# Substitutions in an antibody Fv against an actinomycete ABM domain-containing protein

Target, an ABM domain-containing protein from Actinomycetes: MITEHALLTVLPGREAEFETAFGQARAIIAAMPGFRELTLSRSIEAPGTYLLLVGWDRLEDHTVGFRQSPEYQRWKALLHHFYDPFPDVTHFRRVY

Starting Fv, with heavy chain (HC) and light chain (LC) each numbered sequentially: VH: EVQLVESGGGVVQPGRSLRLSCAASEFTVSDSYMHWVRQAPGKGLEWVALIRPKSNRKYYADSVKGRFTISRDNSKNTLYLQMNSLRAEDTAVYYCARLEFYPPEPSPEGHVWGQGTTVTVSS VL: EIVMTQSPAFMSATPGDKVNISCKASQDKEFEVNWYQQKPGEAAIFIIQEIKFLVPGISPRFSGSGYGTDFTLTINNIESEDAAYYFCLQYHSRPLTFGGGTKVEIK

Modelled complex:
Amino acid sequence: MITEHALLTVLPGREAEFETAFGQARAIIAAMPGFRELTLSRSIEAPGTYLLLVGWDRLEDHTVGFRQSPEYQRWKALLHHFYDPFPDVTHFRRVY
Amino acid sequence: EVQLVESGGGVVQPGRSLRLSCAASEFTVSDSYMHWVRQAPGKGLEWVALIRPKSNRKYYADSVKGRFTISRDNSKNTLYLQMNSLRAEDTAVYYCARLEFYPPEPSPEGHVWGQGTTVTVSS
Amino acid sequence: EIVMTQSPAFMSATPGDKVNISCKASQDKEFEVNWYQQKPGEAAIFIIQEIKFLVPGISPRFSGSGYGTDFTLTINNIESEDAAYYFCLQYHSRPLTFGGGTKVEIK
Repeated sequence: MITEHALLTVLPGREAEFETAFGQARAIIAAMPGFRELTLSRSIEAPGTYLLLVGWDRLEDHTVGFRQSPEYQRWKALLHHFYDPFPDVTHFRRVY
Repeated sequence: EVQLVESGGGVVQPGRSLRLSCAASEFTVSDSYMHWVRQAPGKGLEWVALIRPKSNRKYYADSVKGRFTISRDNSKNTLYLQMNSLRAEDTAVYYCARLEFYPPEPSPEGHVWGQGTTVTVSS
Repeated sequence: EIVMTQSPAFMSATPGDKVNISCKASQDKEFEVNWYQQKPGEAAIFIIQEIKFLVPGISPRFSGSGYGTDFTLTINNIESEDAAYYFCLQYHSRPLTFGGGTKVEIK
């Protein structure tokens, strides 16, 4: 399993609105081939920052399957205007 | 029709200032991601500045930080670029642009470019 | 910053040709590329969103592809009206960066 990792920096004052939009967006990514699991966590020390972790069967299920899909366009439309800066996305191979 | 029209270009000496204007038709500048982009003679396009919708958040290329200021006047639906301490390397055609990167489906109206205005900085 | 290397800088084509224009990114940041057309004396227009999504109203002769750092704009059955300057844009990382452009002429 591959873990997609991103720290999301949300525009100040837009956090509640972002969480509502994310609730809608979850259904989009959850329907994608190779999707396994997702968590979104809010930073305690920096409440404008969120930790996104997404489990995928394969790296390409994320980087090609989702990222190059019409579904990703809808995901971006719901979420990306909340971010400043845009997050750097990294991937990890699950060990445990 | 949805369009952007730049003006205010000209020939100026190094160290002088110019203010470029960009008038928008049939969309609201304050609701849009608005950019300035320039193209020096014989060179590719270079991003210059961004102002975010409905906010004071502004971003600049390193080459113009501290010298250029992007702004807008909502009552005139107009974007501005104040260019101070001009240098020879600022010589370019300056474009304003609306660039909407996040629509759920592509739209020609989400990406609107002006025709450009020419700035020449020479002694 | 991300450098977009576009090639060729210039090409001459015959009506009916298939042409390919390449943009290569200096880093693989899983970002997407837009494509624009600018005809002489006109404002640029948006033709391809995010690698491969054709903008409504643009001829289906245009298509896009790419993965990783390599992106391509393809024009099938090129016509005289396609004579223009073409450029790519990456917008994931600031500063936004453009390919150097490709001038396409039709014989």

All complexes here are models, and every binding outcome is predicted from them rather than measured.

## 1. LC Glu30Leu/Glu32Pro

With LC Glu30Leu/Glu32Pro in CDR-L1, computed binding goes up. Each glutamate starts in a salt bridge with the target's Arg67, and LC Glu30 also hydrogen-bonds to target His91. LC Leu30 gives up these side-chain bonds, keeps the backbone hydrogen bond to Arg67, and packs against the target's Thr63, Arg67 and Val89. LC Pro32 makes no lasting contact, while LC His92 gains a hydrogen bond to target Asp88.

Nonpolar packing may be worth more here than charge pairing, though the substitutions are not separated. This mutant becomes the current lead.

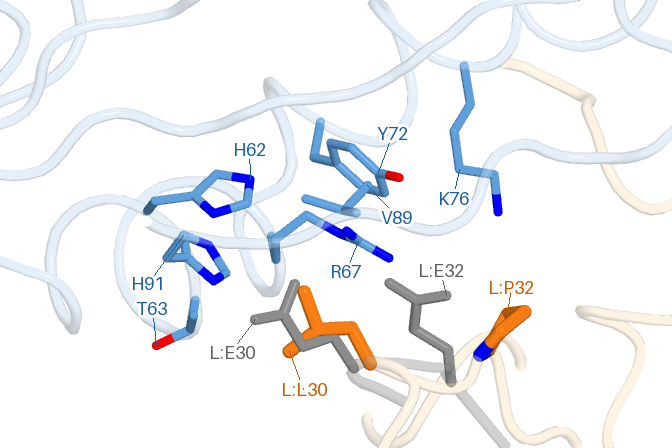
LC Glu30Leu/Glu32Pro near target Thr63, Arg67, Val89 and His91, with old side chains gray, new ones orange and target residues blue. Each close-up shows one of several predicted models, with close polar atoms joined by dashes; the description keeps to bonds found in a majority of the models.

## 2. HC Tyr33Ser/Phe101Arg

HC Tyr33Ser/Phe101Arg ranks worse than the current lead. In CDR-H1, serine loses the tyrosine's glancing contact with target His81. In CDR-H3, arginine lies against target Phe86, but the backbone hydrogen bond from HC 101 to target Lys76 disappears, as does the bond from LC Tyr91 to that lysine. A positive charge may be unwelcome so close to Lys76, though either substitution could be responsible.

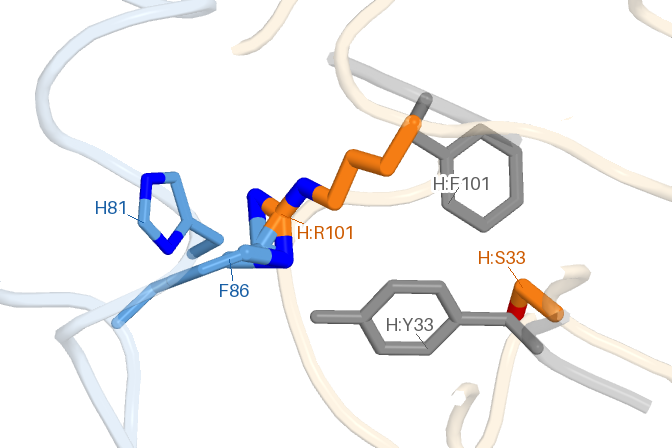
HC Tyr33Ser/Phe101Arg with target His81 and Phe86.

## 3. HC Tyr59Gly/Pro104Asn and LC Glu50Pro/Phe53Tyr

Combining HC Tyr59Gly/Pro104Asn with LC Glu50Pro/Phe53Tyr scores far below the current lead, and the model finds no reliable binding mode. In the lead, HC Tyr59 hydrogen-bonds to target Asp84 and HC Pro104 rests on target Ala77. LC Glu50 pairs with target Lys76, and LC Phe53 covers the target's Gln68, Ser69, Pro70 and Gln73. With so much disturbed at once, no single cause stands out.

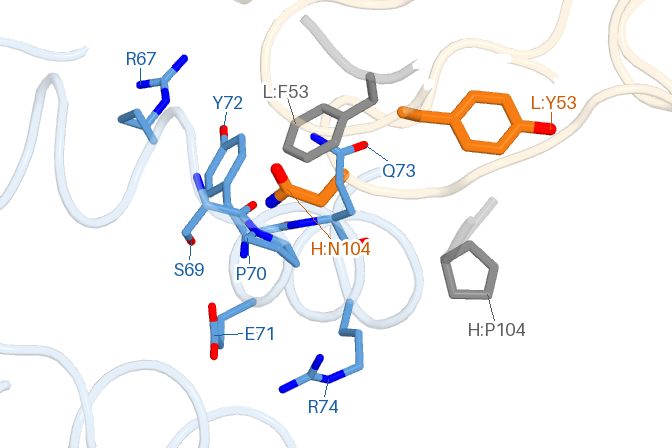
HC Pro104Asn and LC Phe53Tyr, laid onto the lead's pose, near target Ser69, Pro70, Gln73 and Arg74.

## 4. HC Arg52Asp

Computed binding drops sharply with HC Arg52Asp, and the Fv can no longer be placed with confidence. This CDR-H2 arginine packs against target Leu11 and donates a hydrogen bond to the backbone of target His81. Aspartate is short, cannot donate that bond, and brings negative charge near target Asp84, any of which could explain the loss.

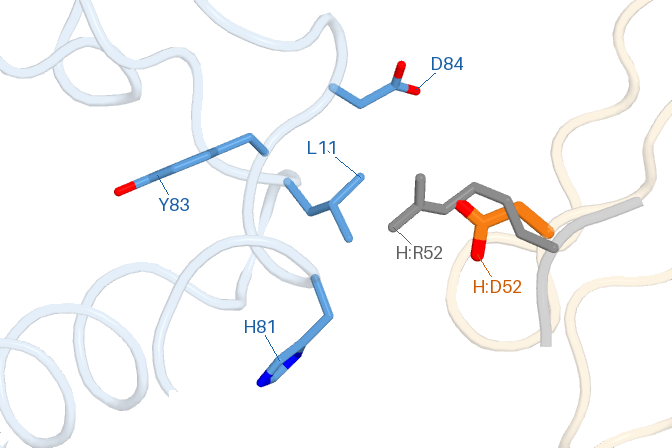
HC Arg52Asp, overlaid on the lead's pose, with target Leu11, His81 and Asp84.

## 5. HC Tyr59Ser/Pro104Gly

HC Tyr59Ser/Pro104Gly underperforms badly in silico, with no dependable docked arrangement. Serine is probably too short to reproduce the CDR-H2 tyrosine's bonding and packing at target Asp84. Glycine removes the ring that sits on target Ala77 and may loosen CDR-H3. Mutant 3 alters these same positions, so their effects remain entangled.

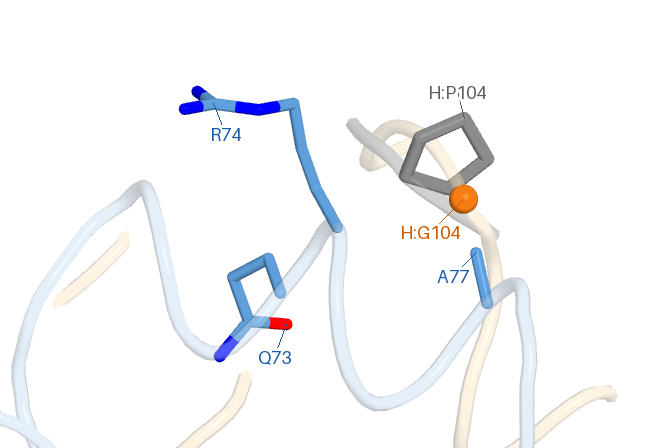
HC Pro104Gly, superposed on the lead's pose, beside target Gln73, Arg74 and Ala77.

## 6. LC Phe31Ile

LC Phe31Ile outperforms the current lead in silico. Neither side chain at this CDR-L1 position touches the target consistently, and the only interface change is that LC Glu50 stops packing on target Tyr72. The contacts do not explain the gain, although a β-branched residue between LC Leu30 and Pro32 might help shape the loop. The substitution is carried forward.

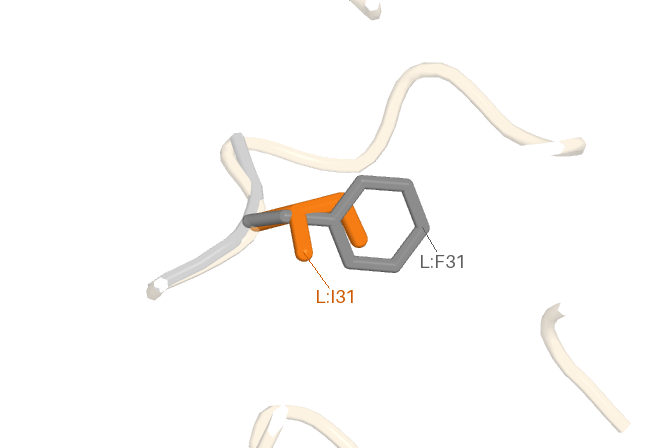
LC Phe31Ile, with no target residue close enough to draw.

## 7. HC Arg57Tyr and LC Tyr91Asp

Together, HC Arg57Tyr and LC Tyr91Asp rank far worse than the current lead. The new CDR-H2 tyrosine still packs on target Leu11 but forfeits the arginine's salt bridge to target Asp84. In CDR-L3, aspartate loses the tyrosine's hydrogen bond to target Lys76 and only grazes target Phe86. Its neighbor LC His92 also lets go of target Asp88. A carboxylate may sit poorly beside the Phe86 ring, but this pair alone cannot establish that.

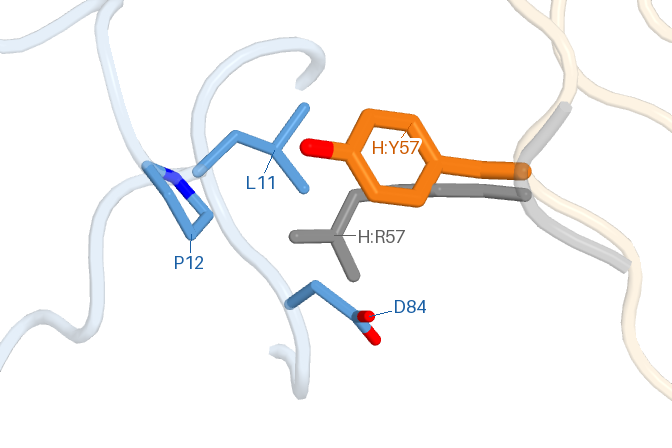
HC Arg57Tyr with target Leu11, Pro12 and Asp84.

## 8. LC Phe53Leu

LC Phe53Leu lowers computed binding. The CDR-L2 phenylalanine spreads across the target's Gln68, Ser69, Pro70 and Gln73, at the turn between two helical stretches, whereas leucine reaches only Gln73. Hydrophobicity alone seems insufficient for a surface that suits a broad, flat ring.

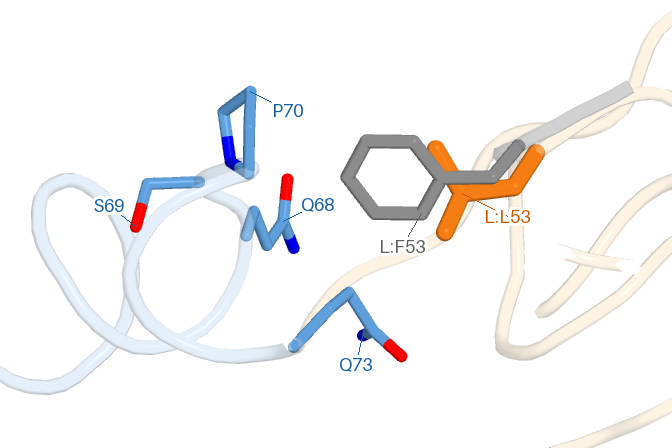
LC Phe53Leu against target Gln68, Ser69, Pro70 and Gln73.

## 9. LC Phe53Asn

LC Phe53Asn scores far below the current lead. The small polar amide merely brushes target Gln73 and leaves the rest of the patch uncovered. Predicted binding thus declines from phenylalanine to leucine to asparagine, in step with the packing each provides, and the lead keeps its phenylalanine.

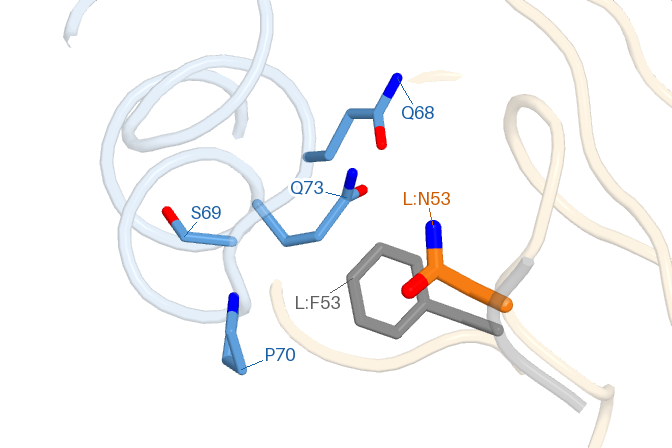
LC Phe53Asn with target Gln68, Ser69, Pro70 and Gln73.

## 10. HC Phe101Glu and LC Tyr91Phe

The mutant carrying HC Phe101Glu and LC Tyr91Phe underperforms in silico. Glutamate might be expected to pair with target Lys76, yet it only skims that residue and target Phe86. Without its hydroxyl, LC 91 loses the hydrogen bond to Lys76. That lost bond and the unpaired charge are both plausible costs.

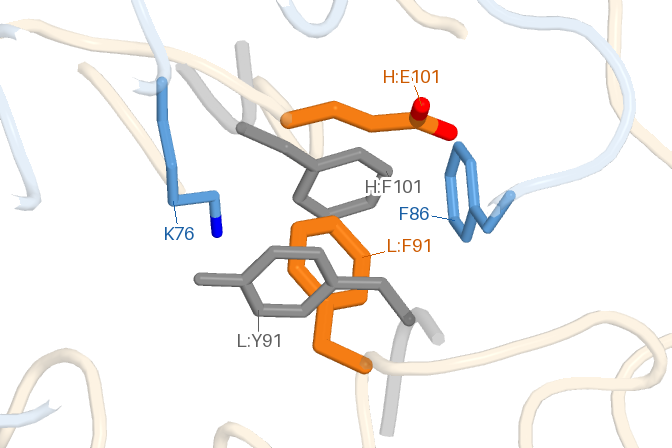
HC Phe101Glu and LC Tyr91Phe near target Lys76 and Phe86.

## 11. HC Tyr59Arg

On its own, HC Tyr59Arg sends computed binding steeply down. Arginine does form a salt bridge with target Asp84, but it replaces the tyrosine's hydrogen bond and ring packing. HC Arg57 and LC Arg94 are already close to that aspartate, so more positive charge may add little. The result suggests that losing HC Tyr59 also contributes in mutants 3 and 5.

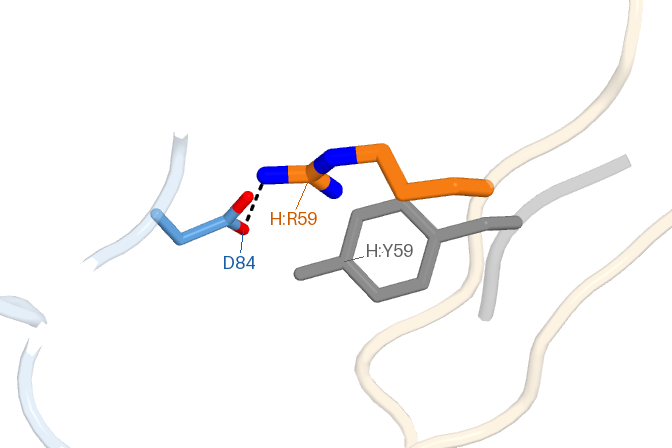
HC Tyr59Arg beside target Asp84.

## 12. HC Pro103Ser/Glu105Ser/Ser107Asp/Gly110Ser

Computed binding rises markedly with HC Pro103Ser/Glu105Ser/Ser107Asp/Gly110Ser, all in CDR-H3. HC Ser103 lightly touches target Gln73 and Ala77, as the proline does, and now also Lys76. The other positions make no persistent contact before or after. Elsewhere, LC Glu50 loses packing on target Lys76 and LC Tyr67 loses its hydrogen bond to target Thr63.

These contacts do not account for the gain. The loop may present HC Tyr102 and Pro104 more favorably, but no single substitution can be credited. The whole set enters the current lead.

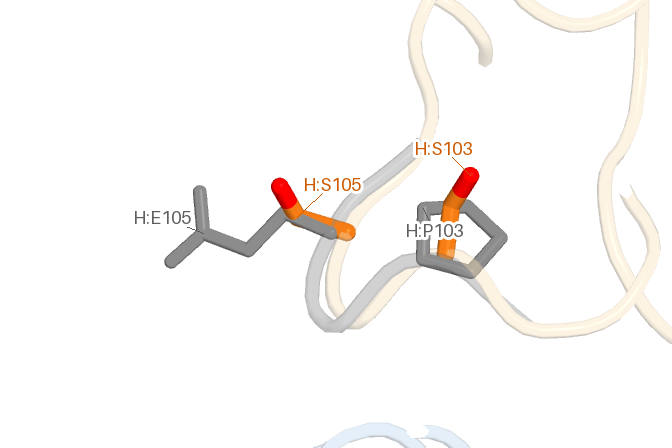
HC Pro103Ser/Glu105Ser, with no target residue near enough to be shown.

## 13. HC Arg57Gly and LC Lys29His

HC Arg57Gly paired with LC Lys29His ranks far worse than the current lead. Glycine abandons the packing on target Leu11. In CDR-L1, the lysine lies along target Asp88 and forms a salt bridge with it, while the shorter, largely neutral histidine makes no stable contact. Either loss could matter.

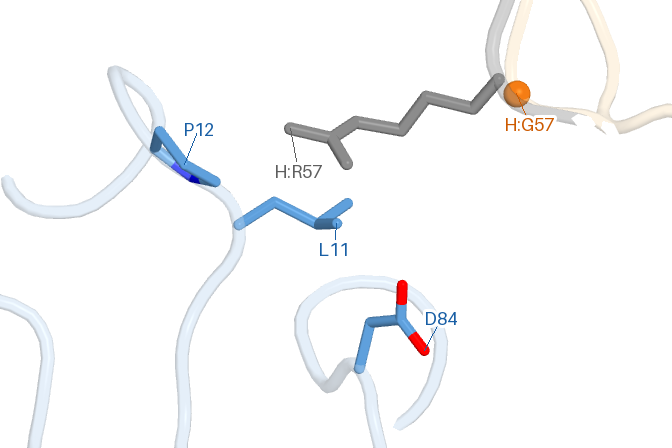
HC Arg57Gly with target Leu11, Pro12 and Asp84.

## 14. HC Arg57Asn/Tyr59Trp/Phe101Tyr/Ser103Met

HC Arg57Asn/Tyr59Trp/Phe101Tyr/Ser103Met falls far below the current lead in silico, leaving the binding mode uncertain. The CDR-H2 substitutions shorten the side chain on target Leu11 and remove the hydroxyl that bonds to target Asp84. Those in CDR-H3 add bulk near target Lys76. Replacing HC Tyr59 is a reasonable suspect given mutant 11, but it is not isolated here.

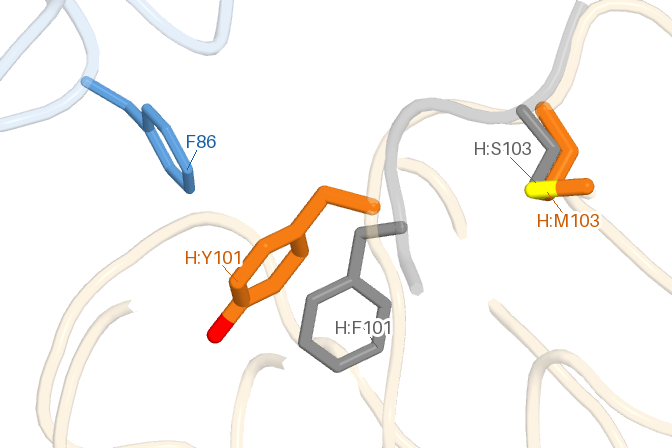
HC Phe101Tyr/Ser103Met near target Phe86.

## 15. LC Leu30Asn/Tyr91Ile

With LC Leu30Asn/Tyr91Ile, computed binding goes down a long way. Asparagine keeps the contacts with target Arg67 and adds a hydrogen bond to the backbone of target Thr63, but no longer packs on Thr63 or Val89. Isoleucine swaps the tyrosine's faint contact with target Lys76 for an equally faint one with Phe86. Hydrogen bonds from HC Phe101 to Lys76 and from LC His92 to target Asp88 also vanish, suggesting that the damage spreads to neighboring residues.

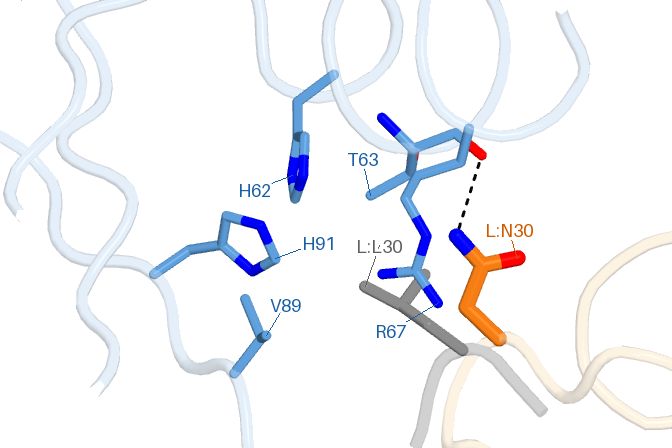
LC Leu30Asn among target Thr63, Arg67, Val89 and His91.

## 16. HC Arg57Tyr

HC Arg57Tyr alone ranks about level with the current lead and is not adopted. Tyrosine packs on target Leu11 as arginine does, and in this lead the arginine has no salt bridge to target Asp84 to lose. Packing appears to matter more than charge here. That points toward LC Tyr91Asp as the main cost in mutant 7, although the lead has changed since then.

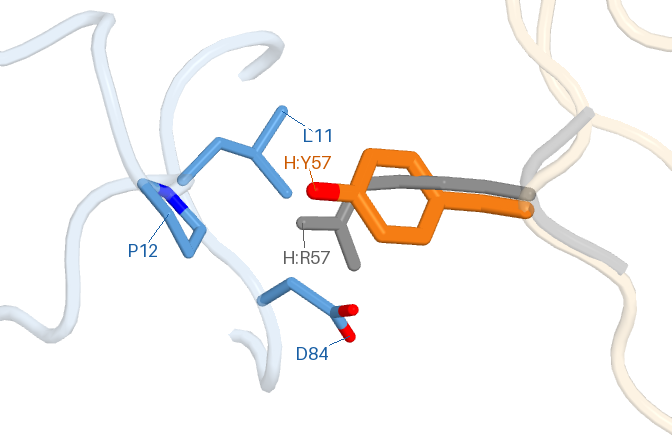
HC Arg57Tyr next to target Leu11, Pro12 and Asp84.

## 17. LC Leu30Gln

LC Leu30Gln scores below the current lead. Glutamine preserves the backbone hydrogen bond to target Arg67 and the packing on Thr63 and Arg67, but loses target Val89. Glutamate and asparagine also miss that valine, which supports the idea that this site prefers a nonpolar side chain bridging the helix and Val89.

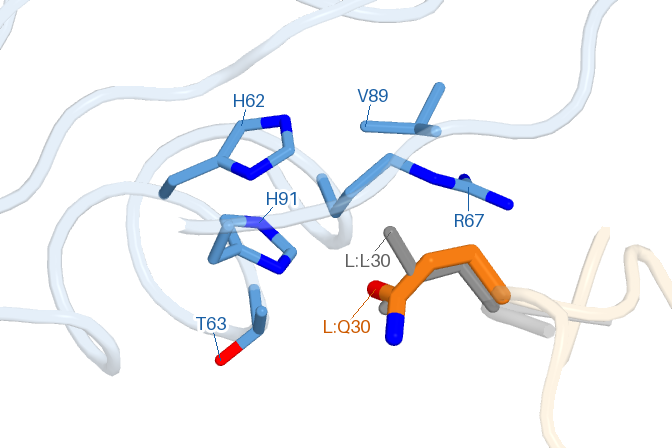
LC Leu30Gln with target Thr63, Arg67 and Val89.

## 18. LC His92Arg

LC His92Arg underperforms the current lead by a wide margin in silico. In place of the CDR-L3 histidine's hydrogen bond to target Asp88, arginine forms a salt bridge, packs on target Phe86 and bonds to the backbone of target Pro87. These richer contacts do not explain the drop. LC Lys29 does lose its packing on Asp88, so the two cations may be competing for one carboxylate.

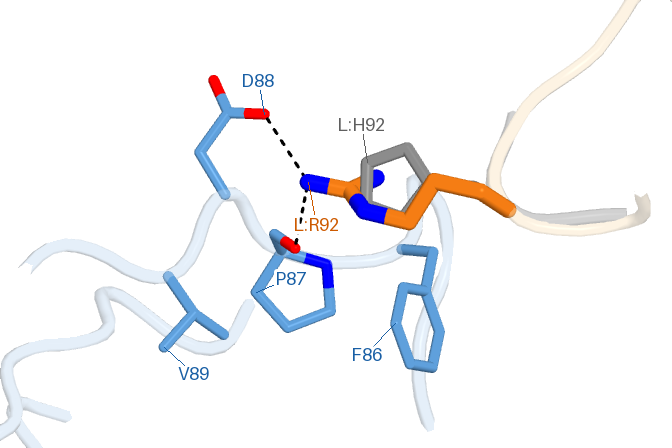
LC His92Arg with target Phe86, Pro87 and Asp88.

## The final design and what the target favors

Mutant 12 is the best design overall, ranking far better than the start with a confidently modeled interface. It carries HC Pro103Ser/Glu105Ser/Ser107Asp/Gly110Ser and LC Glu30Leu/Phe31Ile/Glu32Pro.

Final sequence: VH: EVQLVESGGGVVQPGRSLRLSCAASEFTVSDSYMHWVRQAPGKGLEWVALIRPKSNRKYYADSVKGRFTISRDNSKNTLYLQMNSLRAEDTAVYYCARLEFYSPSPDPESHVWGQGTTVTVSS VL: EIVMTQSPAFMSATPGDKVNISCKASQDKLIPVNWYQQKPGEAAIFIIQEIKFLVPGISPRFSGSGYGTDFTLTINNIESEDAAYYFCLQYHSRPLTFGGGTKVEIK

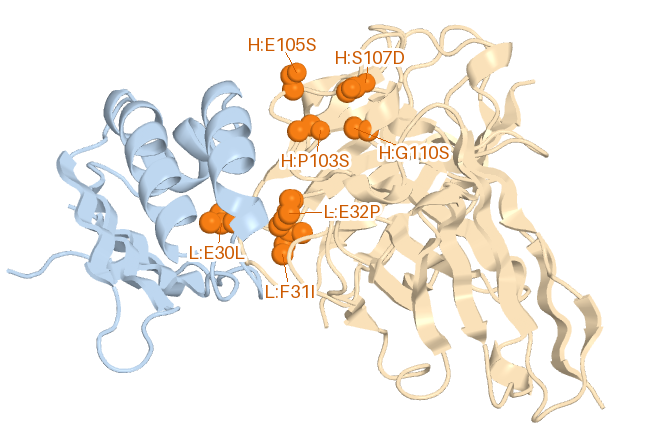
The final complex, with the target pale blue, the binder pale orange and side chains that differ from the start as orange spheres.

The predictions favor shaped packing supported by well-placed polar bonds. Single substitutions make the clearest case for leucine at LC 30 against target Thr63, Arg67 and Val89, and for phenylalanine at LC 53 over the Gln68 to Gln73 turn. They also favor arginine at HC 52 for the target's His81 backbone, tyrosine at HC 59 for Asp84, and histidine at LC 92 for Asp88. At HC 57, either arginine or tyrosine can cover target Leu11.

The final model also has HC Tyr102 and Pro104 on the target's helical face from Arg74 to His81, and salt bridges from LC Glu50 to target Lys76, LC Lys29 to Asp88 and LC Arg94 to Asp84. None of these is tested alone. Nor are HC Phe101 and LC Tyr91, though every mutant replacing either ranks worse. Positions with little direct contact, at LC 31 and in CDR-H3, offer room for predicted gains.

The models argue against polar residues at LC 30, smaller side chains at LC 53 and an acid at HC 52. They also disfavor introducing arginine at HC 59 or LC 92, where a new salt bridge comes with much weaker predicted binding.